Side-chain replacements in a nanobody against a bacterial AbiEii/AbiGii family nucleotidyl transferase

Target, a nucleotidyl transferase of the AbiEii/AbiGii toxin family: MRGIDKFKERFAGHDGEYVLIGGGACDLLFGEAGQDFRATKDLDLVLLVEALTPEFGRVFWDFVKEGGYENRQKSGGKPQFYRFSKPEDPAFPAMLELFARTDVDLRDAESGLMPIHIDDEVSSLSAILLDEEYYRLLVENRTSAGGVAVLSVEGLIPFKAKAWLDLSARRAGDQAVDEKSVKKHRNDVCRLATLLAGGEHPAMSEGVRADMRRFLEAYESDPVDPKALKIKGVGAQQVVEVLKSVYLR

Starting nanobody: DVQLVESGGGLVHPGGSLRLSCAASGRTSSNYAMGWFRQAPGKDREFVAAIGWSGDITYYADSVQGRFTISRDNDKNSVYLQMNSLKPEDTAVYYCAASRFLLLFINSEDNGYWGRGTQVTVSS

Here is the predicted structure of the unmutated complex.
């Protein structure tokens, strides 16, 4: 994954102050497992700054400046979503998305510039963090992969399932929704299921449990074929069975 | 690291029963699935059965479905294979294995830990 080595180097010692999610987190978890994820050209990295310290703020801004990311004037909103893109240095992550549950002043003190605020084009995974129950799931299910803080496999599955439910509801409402985006999240649940040991689900609120039931009912009726994802030796029904065993107990 | 030690192999007549045990020792930072493979003389090693960490979900090869039952006791860090209605074709060395990945267990190159094996012979 592009830029992850630079990120690990610069954020060493700050794993309590962020959590990676999305394709980047998946790539790290699969890499630690000795498995391939899917081809990912540009990854949205979402940083949680809820536990922000002044030291983390300095490390973060030094990283953004070193990478030569685009900067813009902040526009308001809570929770806040910020994006850093188009780095001048190709060793840096192509894009960083930032979620802050409280309004965090990310302004560069010297220039007064801020990251571009995004409110309508956040990734489907980042938007899920507006829900208190999913934010709590994220915070409580942090783990480490490749020396970086990430959401665990068991936590990522409900996020991907929720993203699929939200996009599927928009498509059913006759809205313009890219079918590839909908299939991506569902396919990723199938991929992530291969990293399960057949254990227990994380602690989940009733809202998250209800979403998982709805997702698995739909998934079961037309399950993803693991062979289509180049996953050898795994049947579609086996994936359904492990997901139901872990999440519907 | 996890070390796996099998026991319970032996000689039995066709139609008989045997119970294999596999004790795991050592520690990992993650949960793991466990299960059994077997290798008959002159044949490739083949999947027999797997069980997830919680014990709630199991998988069986078609050739043993309905005759073999896998179970586990996490308090004893052990997995068991109850083998009923044994046939001469079940004659093999049986290996215990452990993996972080239940669904990938069937594919032997993805398993992280293996026992030394126990011989099962089904003969009149």
């Amino acid at each position: 994954m592009r830029g992850i080595d630079k990120f690990k180097e610069r954020f060493a010692g700050h794993d309590g102050e962020y959590v990676l999610i999305g394709g980047g987190a998946c790539d790290l978890l699969f890499g630690e497992a000795g498995q391939d994820f899917r081809a990912t050209k540009d990854l949205d990295l979402v940083l949680l700054v809820e536990a922000l310290t002044p030291e983390f703020g300095r490390v973060f801004w030094d990283f953004v400046k070193e990478g030569g990311y685009e900067n813009r004037q902040k526009s308001g909103g809570k929770p806040q979503f910020y994006r850093f893109s188009k780095p001048e240095d190709p060793a840096f992550p192509a894009m960083l998305e930032l979620f802050a549950r409280t309004d965090v002043d990310l302004r560069d003190a010297e220039s007064g510039l801020m990251p571009i605020h995004i409110d309508d084009e956040v990734s489907s995974l980042s938007a899920i963090l507006l829900d208190e129950e999913y934010y709590r799931l994220l915070v409580e299910n942090r783990t480490s992969a490749g020396g970086v803080a990430v959401l665990s496999v068991e936590g990522l599955i409900p996020f991907k399932a929720k993203a699929w439910l939200d996009l599927s509801a928009r498509r059913a409402g006759d809205q313009a929704v890219d079918e590839k985006s909908v299939k991506k999240h569902r396919n990723d649940v199938c991929r992530l299921a291969t990293l399960l040991a057949g254990g227990e689900h994380p602690a989940m609120s009733e809202g998250v449990r209800a979403d998982m039931r709805r997702f698995l009912e739909a998934y079961e009726s037309d399950p993803v074929d693991p062979k289509a994802l180049k996953i050898k030796g795994v049947g579609a029904q086996q994936v359904v069975e492990v997901l139901k065993s872990v999440y519907l107990r | 690291d996890v070390q796996l030690v099998e026991s319970g192999g032996g000689l039995v007549h066709p139609g008989g029963s045997l119970r294999l045990s596999c004790a795991a020792s050592g520690r990992t930072s993650s949960n793991y699935a466990m299960g059994w493979f077997r290798q008959a003389p002159g044949k490739d090693r083949e999947f027999v059965a797997a069980i997830g960490w919680s014990g709630d979900i199991t998988y069986y090869a078609d050739s043993v479905q309905g005759r073999f039952t896998i179970s586990r006791d996490n308090d004893k860090n052990s997995v068991y294979l109850q083998m009923n209605s044994l046939k001469p074709e079940d004659t093999a060395v049986y290996y215990c294995a452990a993996s972080r990945f239940l669904l990938l267990f069937i594919n032997s190159e993805d398993n992280g830990y293996w026992g030394r094996g126990t011989q099962v012979t089904v003969s009149s």

The site centered on the target's Leu196–Gly199 loop. Around it lay helical residues (Ala33, Ala193–Leu195 and the face from Gln238 to Ser245) and the loop residues Gln35, Val234 and Arg249. The nanobody approached with CDR2 and CDR3. Numbering is sequential along each chain and follows no antibody scheme.

All structures and binding outcomes were computed, and none was measured. Each step altered the reference, meaning the best design so far. Replaced residues belong to the binder, and the residues they touched belong to the target.

Step 1. Glutamate went in place of Asp56 (CDR2), which formed a salt bridge with Arg249, and isoleucine in place of Leu102 (CDR3), which lay against Ala197 and bonded backbone to backbone with Leu196. The pair was predicted to be highly detrimental to binding. Ile102 kept its contacts, but Glu56 traded the salt bridge for a hydrogen bond to Ser245. The longer acid may have suited Arg249 less well.

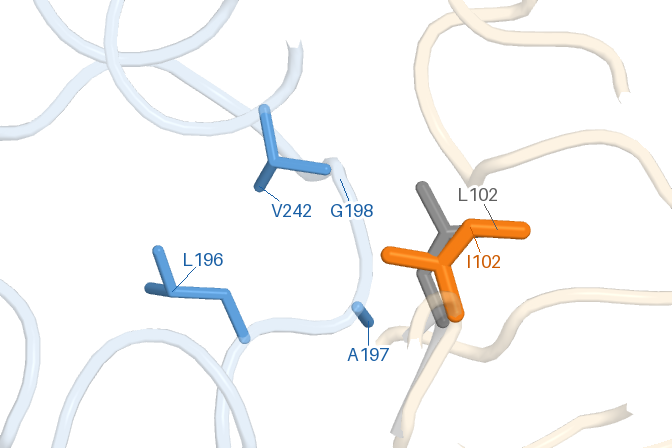
Isoleucine (new, orange) in place of Leu102 (old, gray), with target Leu196, Ala197 and Val242 in blue. The close-ups each come from a single predicted structure, whose polar contacts are dashed; the text follows the consensus of the predictions, so the two can differ.

Step 2. In CDR2, arginine went in place of Ile57, which rested on Glu241, Val242 and Ser245, and tryptophan in place of Tyr59, which hydrogen-bonded to the Gln238 backbone. These replacements shifted predicted binding very unfavorably. No reliable pose emerged; the larger side chains may have crowded the helix face.

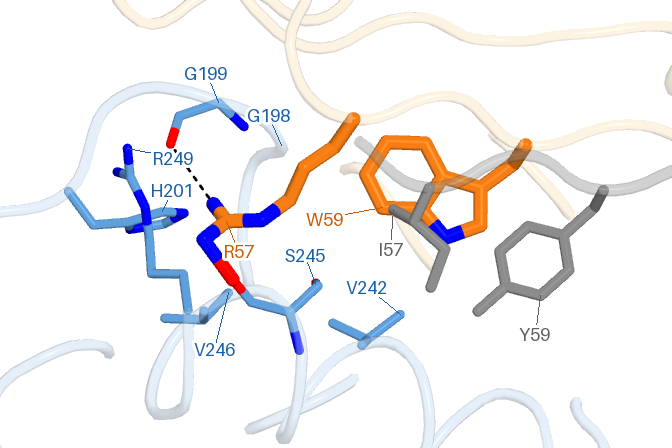
Arginine at 57 and tryptophan at 59, near target Val242, Ser245 and Arg249.

Step 3. Aspartate went in place of both Arg100 and Leu102, whose backbones bonded to Ala197 and Leu196. Tyrosine went in place of both Phe101, which touched Ala33 and Leu195, and Ile106, which grazed Gly233 and Gln238. The result was a far poorer predicted binder. Its placement was uncertain, but charges beside this largely nonpolar patch would plausibly have been costly to bury.

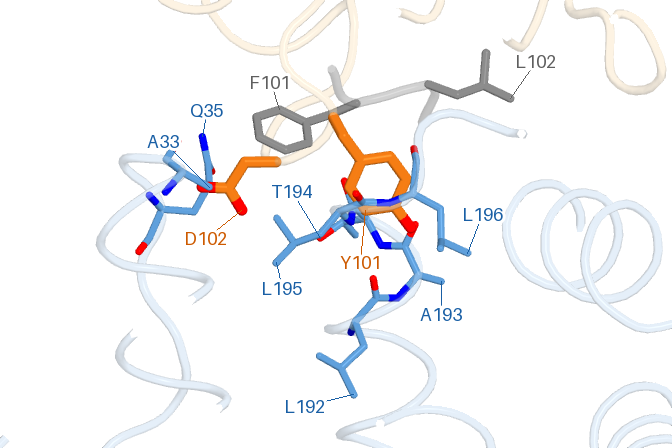
Aspartate at 102 and tyrosine at 101, overlaid on the reference pose near target Ala33, Leu195 and Leu196.

Step 4. Aspartate went in place of Ser54, which hydrogen-bonded to Gly198, and phenylalanine in place of Tyr59. Isoleucine went in place of Leu103, nestled among Ala193, Thr194, Val234, Gln238, Val239 and Val242, and tryptophan in place of Leu104, beside Gln35 and Thr194. This variant greatly underperformed the reference in the model. Asp54 paired with Arg249 and Trp104 bonded to Thr194, but the hydroxyl bonds from positions 54 and 59 vanished, and Ile103 lost Ala193 and Gln238. The losses apparently outweighed the gains.

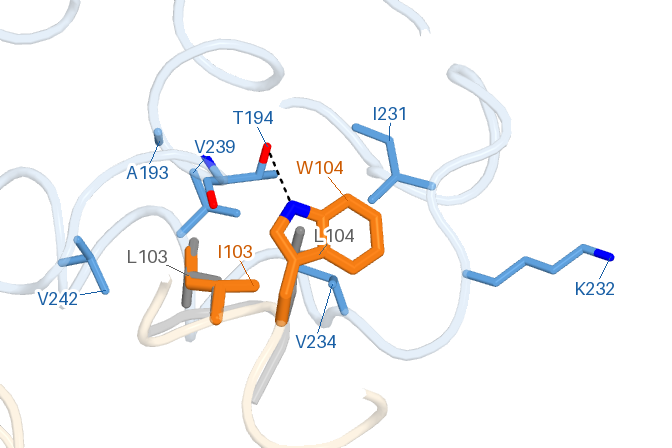
Isoleucine at 103 and tryptophan at 104, with target Thr194, Ile231, Val234 and Val239.

Step 5. Arginine went in place of Ser54, valine in place of Leu102, threonine in place of Leu104, and glutamate in place of Asp110, which hydrogen-bonded to Gln35. The set was expected to lower affinity sharply. Arg54 reached Ser245 and the Arg249 backbone, but positions 104 and 110 both let go of Gln35, and the binder's Trp53 lost its backbone bond to Gly198. Both edges of the interface had probably loosened.

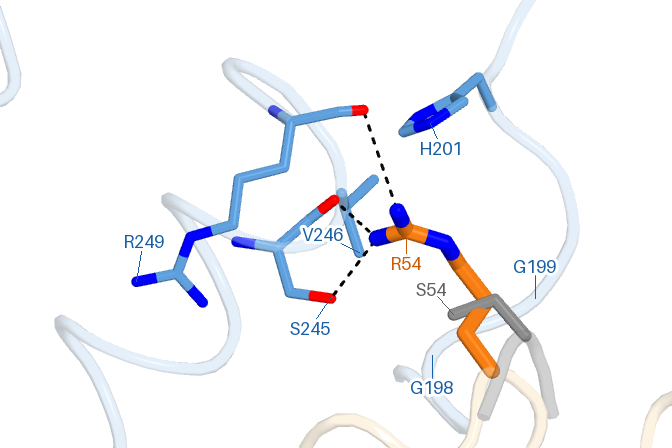
Arginine at 54, with target Gly198, Ser245 and Arg249.

Step 6. Arginine went in place of Tyr32 (CDR1), which brushed Ala197, histidine in place of Ser54, leucine in place of Phe101, and serine in place of Leu103. Set against the reference, computed binding was far inferior. The model found no dependable pose. Serine would presumably have left the greasy hollow around position 103 unfilled, although its effect was not isolated.

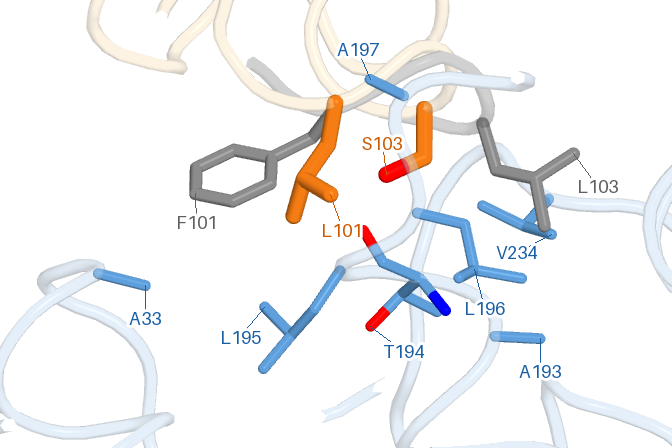
Serine at 103 and leucine at 101, overlaid on the reference pose near target Ala33, Leu195 and Val234.

Step 7. Arginine went in place of Trp53 (CDR2), which covered Ala197 and Gly199 and made backbone bonds to Ala197 and Gly198, and serine in place of Leu102. The pair was predicted to harm binding severely. Arg53 found a salt bridge with Glu154, and Ser102 bonded to Thr194 and Leu195. The pose shifted, however, breaking the links from binder Asp56 to Arg249 and from binder Tyr59 to Gln238. The new polar contacts seemingly came at the expense of the original fit.

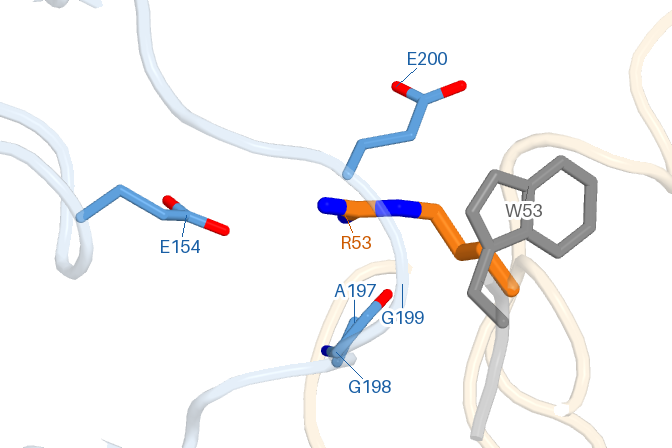
Arginine at 53, with target Glu154 and Ala197–Glu200.

Step 8. Lysine went in place of Arg100 and proline in place of Leu102, both sites of backbone pairing with the target loop. Together they moved predicted binding steeply downward. No trustworthy pose was obtained. Proline lacks an amide hydrogen and constrains the chain, so it may have disrupted the pairing with Leu196.

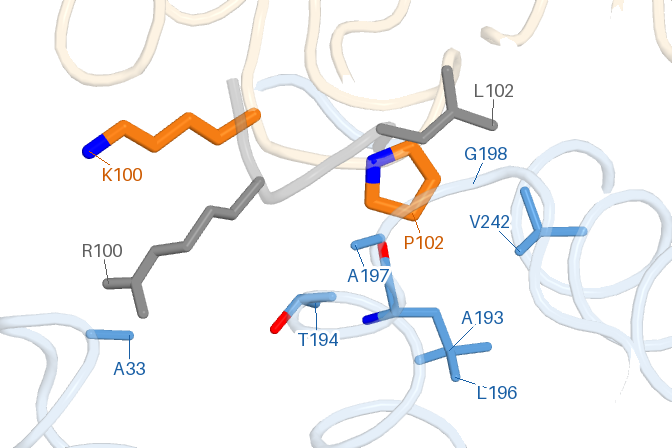
Proline at 102 and lysine at 100, near target Leu196 and Ala197.

Step 9. Alanine went in place of Trp53, on the target loop, and serine in place of Glu109 (CDR3), which had no lasting contact. This made a better predicted binder, and it became the reference. Ala53 kept the backbone bonds to Ala197 and Gly198, suggesting that the large ring was dispensable. The binder's Asn107 gained a bond to the Gly233 backbone, while its Leu103 lost Ala193 and Thr194. Neither replacement could be credited alone.

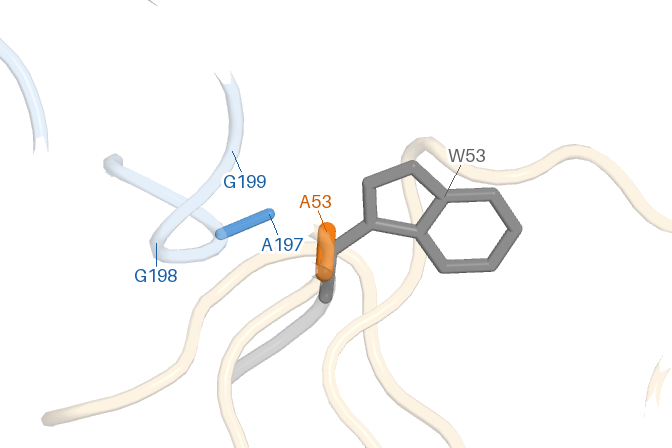
Alanine at 53, with target Ala197, Gly198 and Gly199.

Step 10. Aspartate went in place of Tyr32, near Ala197, threonine in place of Ser54, at Gly198, and leucine in place of Ile57 and arginine in place of Tyr59, both on the helix face. In the model, the variant fell far short of the reference. Thr54 and Arg59 only skimmed the target, their hydrogen bonds gone, and Leu57 lost Ser245. Even modest changes of shape may have unseated CDR2.

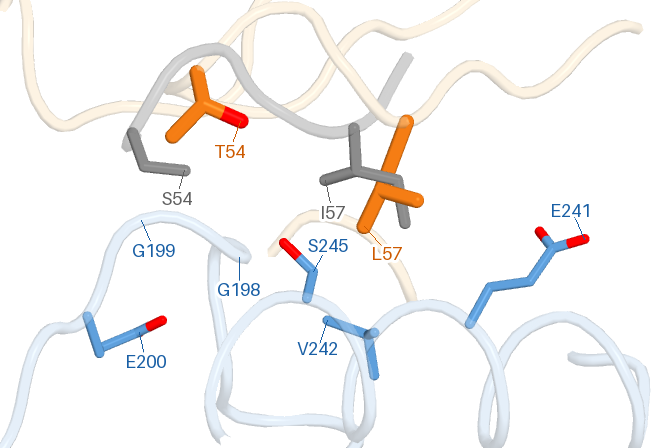
Threonine at 54 and leucine at 57, with target Gly198, Glu241 and Val242.

Step 11. Serine went in place of Tyr32, arginine in place of Ser54, histidine in place of Leu104, and threonine in place of Asn111 (CDR3), which had no steady partner. These were expected to lower affinity. His104 preserved the contacts with Gln35 and Thr194. Arg54 added hydrogen bonds, but it lacked serine's side-chain bond to Gly198 and put a positive charge beside Arg249, a possible source of repulsion.

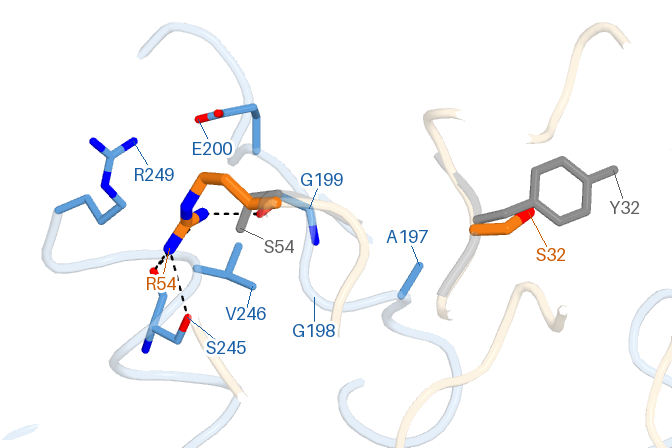
Arginine at 54 and serine at 32, with target Ala197, Ser245 and Arg249.

Step 12. Tyrosine went in place of Asp56, now resting against Arg249, and aspartate in place of Leu104, against Gln35 and Thr194. Computed binding proved much weaker than the reference's. Neither new residue held a contact, and the binder's Leu103 slipped from Gln238 and Val239. Losing an acid beside Arg249 and a nonpolar neighbor of Thr194 could each have contributed.

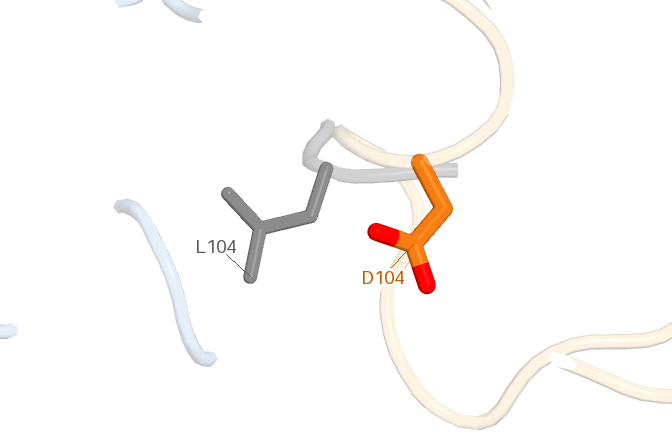
Aspartate at 104, with the reference binder overlaid on the new pose and no target residue near enough to draw.

Step 13. Tryptophan went back in place of Ala53, on Ala197, and tyrosine in place of Phe101, on Ala33 and Leu195. Glutamate went in place of Ser109 and alanine in place of Gly112, neither in steady contact. The set was predicted to be roughly neutral, and the reference stayed. Tyr101 matched phenylalanine's contacts. The binder's Arg100 gained a salt bridge with Glu32 but lost its bond to Ala197. Since this set also undid step 9, opposing effects may have canceled.

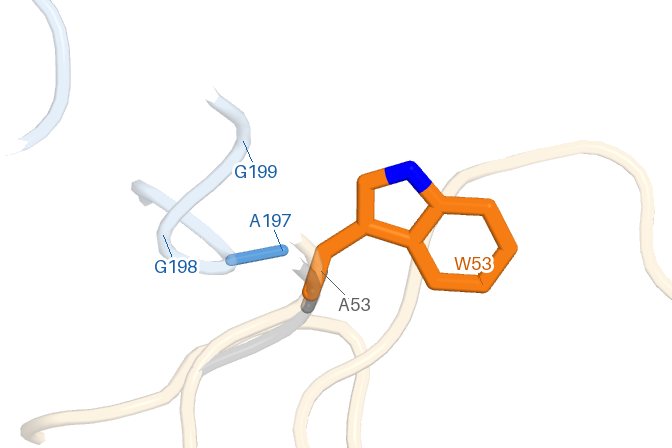
Tryptophan at 53, with target Ala197, Gly198 and Gly199.

Step 14. Valine went in place of Ile57, on Glu241, Val242 and Ser245, and tyrosine in place of Phe101. Alanine went in place of Asp110 and lysine in place of Asn111, both then without stable partners. These shifted predicted binding favorably, and all were carried forward. Lys111 bonded to the Glu32 backbone and lay along Ala33 and Gly34, while Tyr101 kept the aromatic contacts. Val57 released Val242, whose backbone now bonded to the binder's Tyr59. The wider footprint may explain the gain, though no replacement was tested alone.

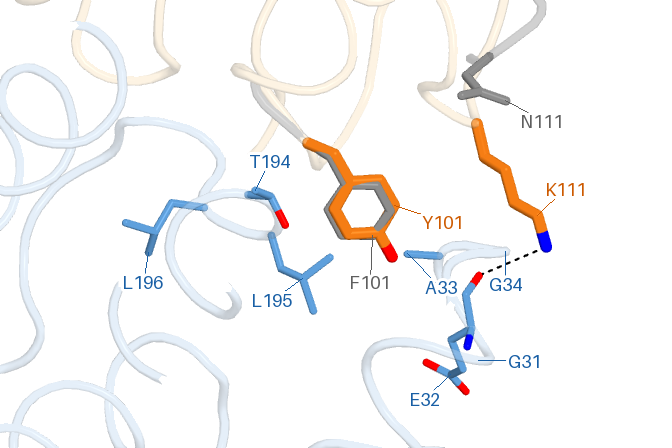
Tyrosine at 101 and lysine at 111, with target Glu32, Ala33, Gly34 and Leu195.

Step 15. Glycine went in place of Val57, on Glu241 and Ser245, and arginine in place of Tyr101, on Ala33 and Leu195. The model ranked this a far poorer binder. It could not be positioned with confidence. Removing one packing side chain and putting a charge where a ring had been probably weakened both loops' hold.

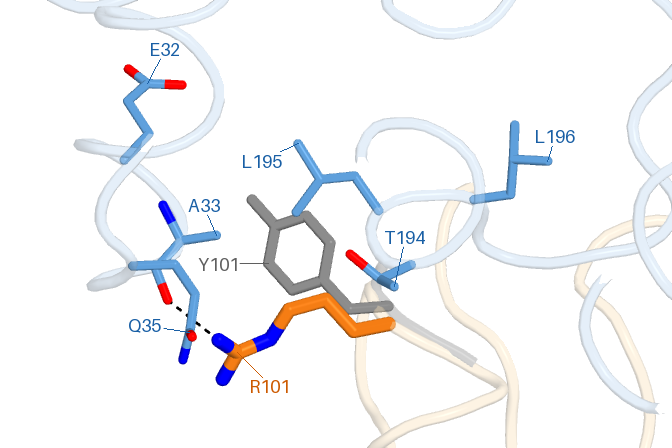
Arginine at 101, near target Ala33 and Leu195.

Step 16. Phenylalanine went in place of both Gly52, which skirted Ala197 and Gly198, and Leu103, in its hollow. Tyrosine went in place of Leu102, on Ala197, and valine in place of Ser109, whose backbone now bonded to Gln35. The variant trailed the reference badly in predicted binding. The phenylalanines spread across more of the target, but binder residues 53 and 54 lost hydrogen bonds to Gly198, and Val109 left Gln35. The added bulk may have pried CDR2 from the target loop.

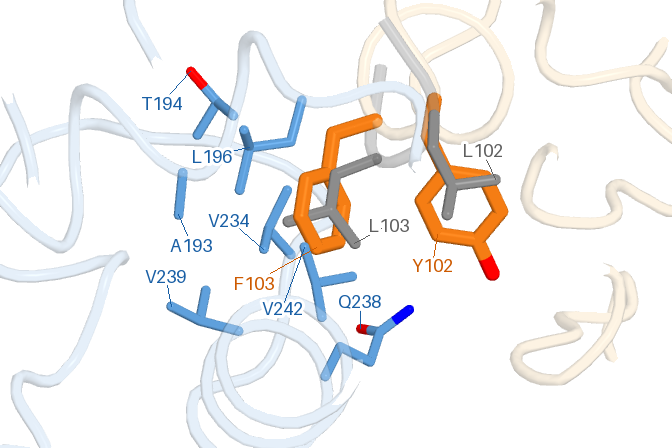
Phenylalanine at 103 and tyrosine at 102, with target Leu196, Val239 and Val242.

The best design was that of step 14, carrying Ala53, Val57, Tyr101, Ser109, Ala110 and Lys111. It had a confidently modelled interface and was predicted to bind far better than the start.

Final nanobody: DVQLVESGGGLVHPGGSLRLSCAASGRTSSNYAMGWFRQAPGKDREFVAAIGASGDVTYYADSVQGRFTISRDNDKNSVYLQMNSLKPEDTAVYYCAASRYLLLFINSSAKGYWGRGTQVTVSS

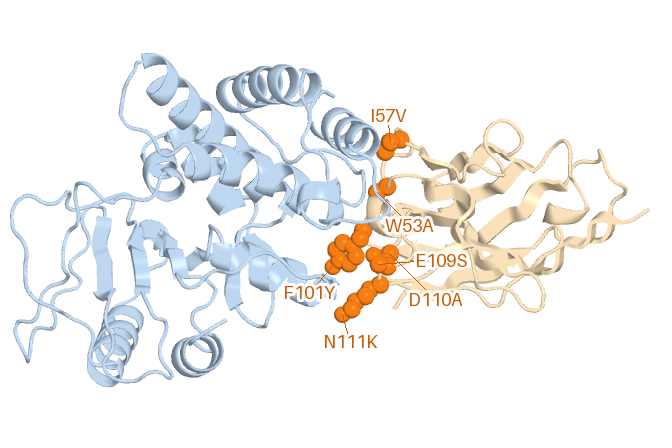
The final complex, with the target pale blue, the binder pale orange and the changed side chains as orange spheres.

The predictions favored a binder that paired its backbone with the target's Leu196–Gly198 through positions 53, 54, 100 and 102. In CDR2, they favored serine at 54 for Gly198, aspartate at 56 for Arg249, valine or isoleucine at 57 on the helix, and tyrosine at 59 for the Gln238 backbone; position 53 could be small. In CDR3, they favored an aromatic ring at 101 over Ala33 and Leu195, and leucines at 102 to 104, with Leu103 set against Val239 and Val242. Lysine at 111 suited the rim near Glu32.

They disfavored charged or small polar residues at 101 to 104, proline at 102, and added bulk at 52 and 54. Because replacements came in groups, these preferences remain inferences, but new contacts repeatedly failed to compensate when the existing hydrogen bonds to the target's backbone were lost.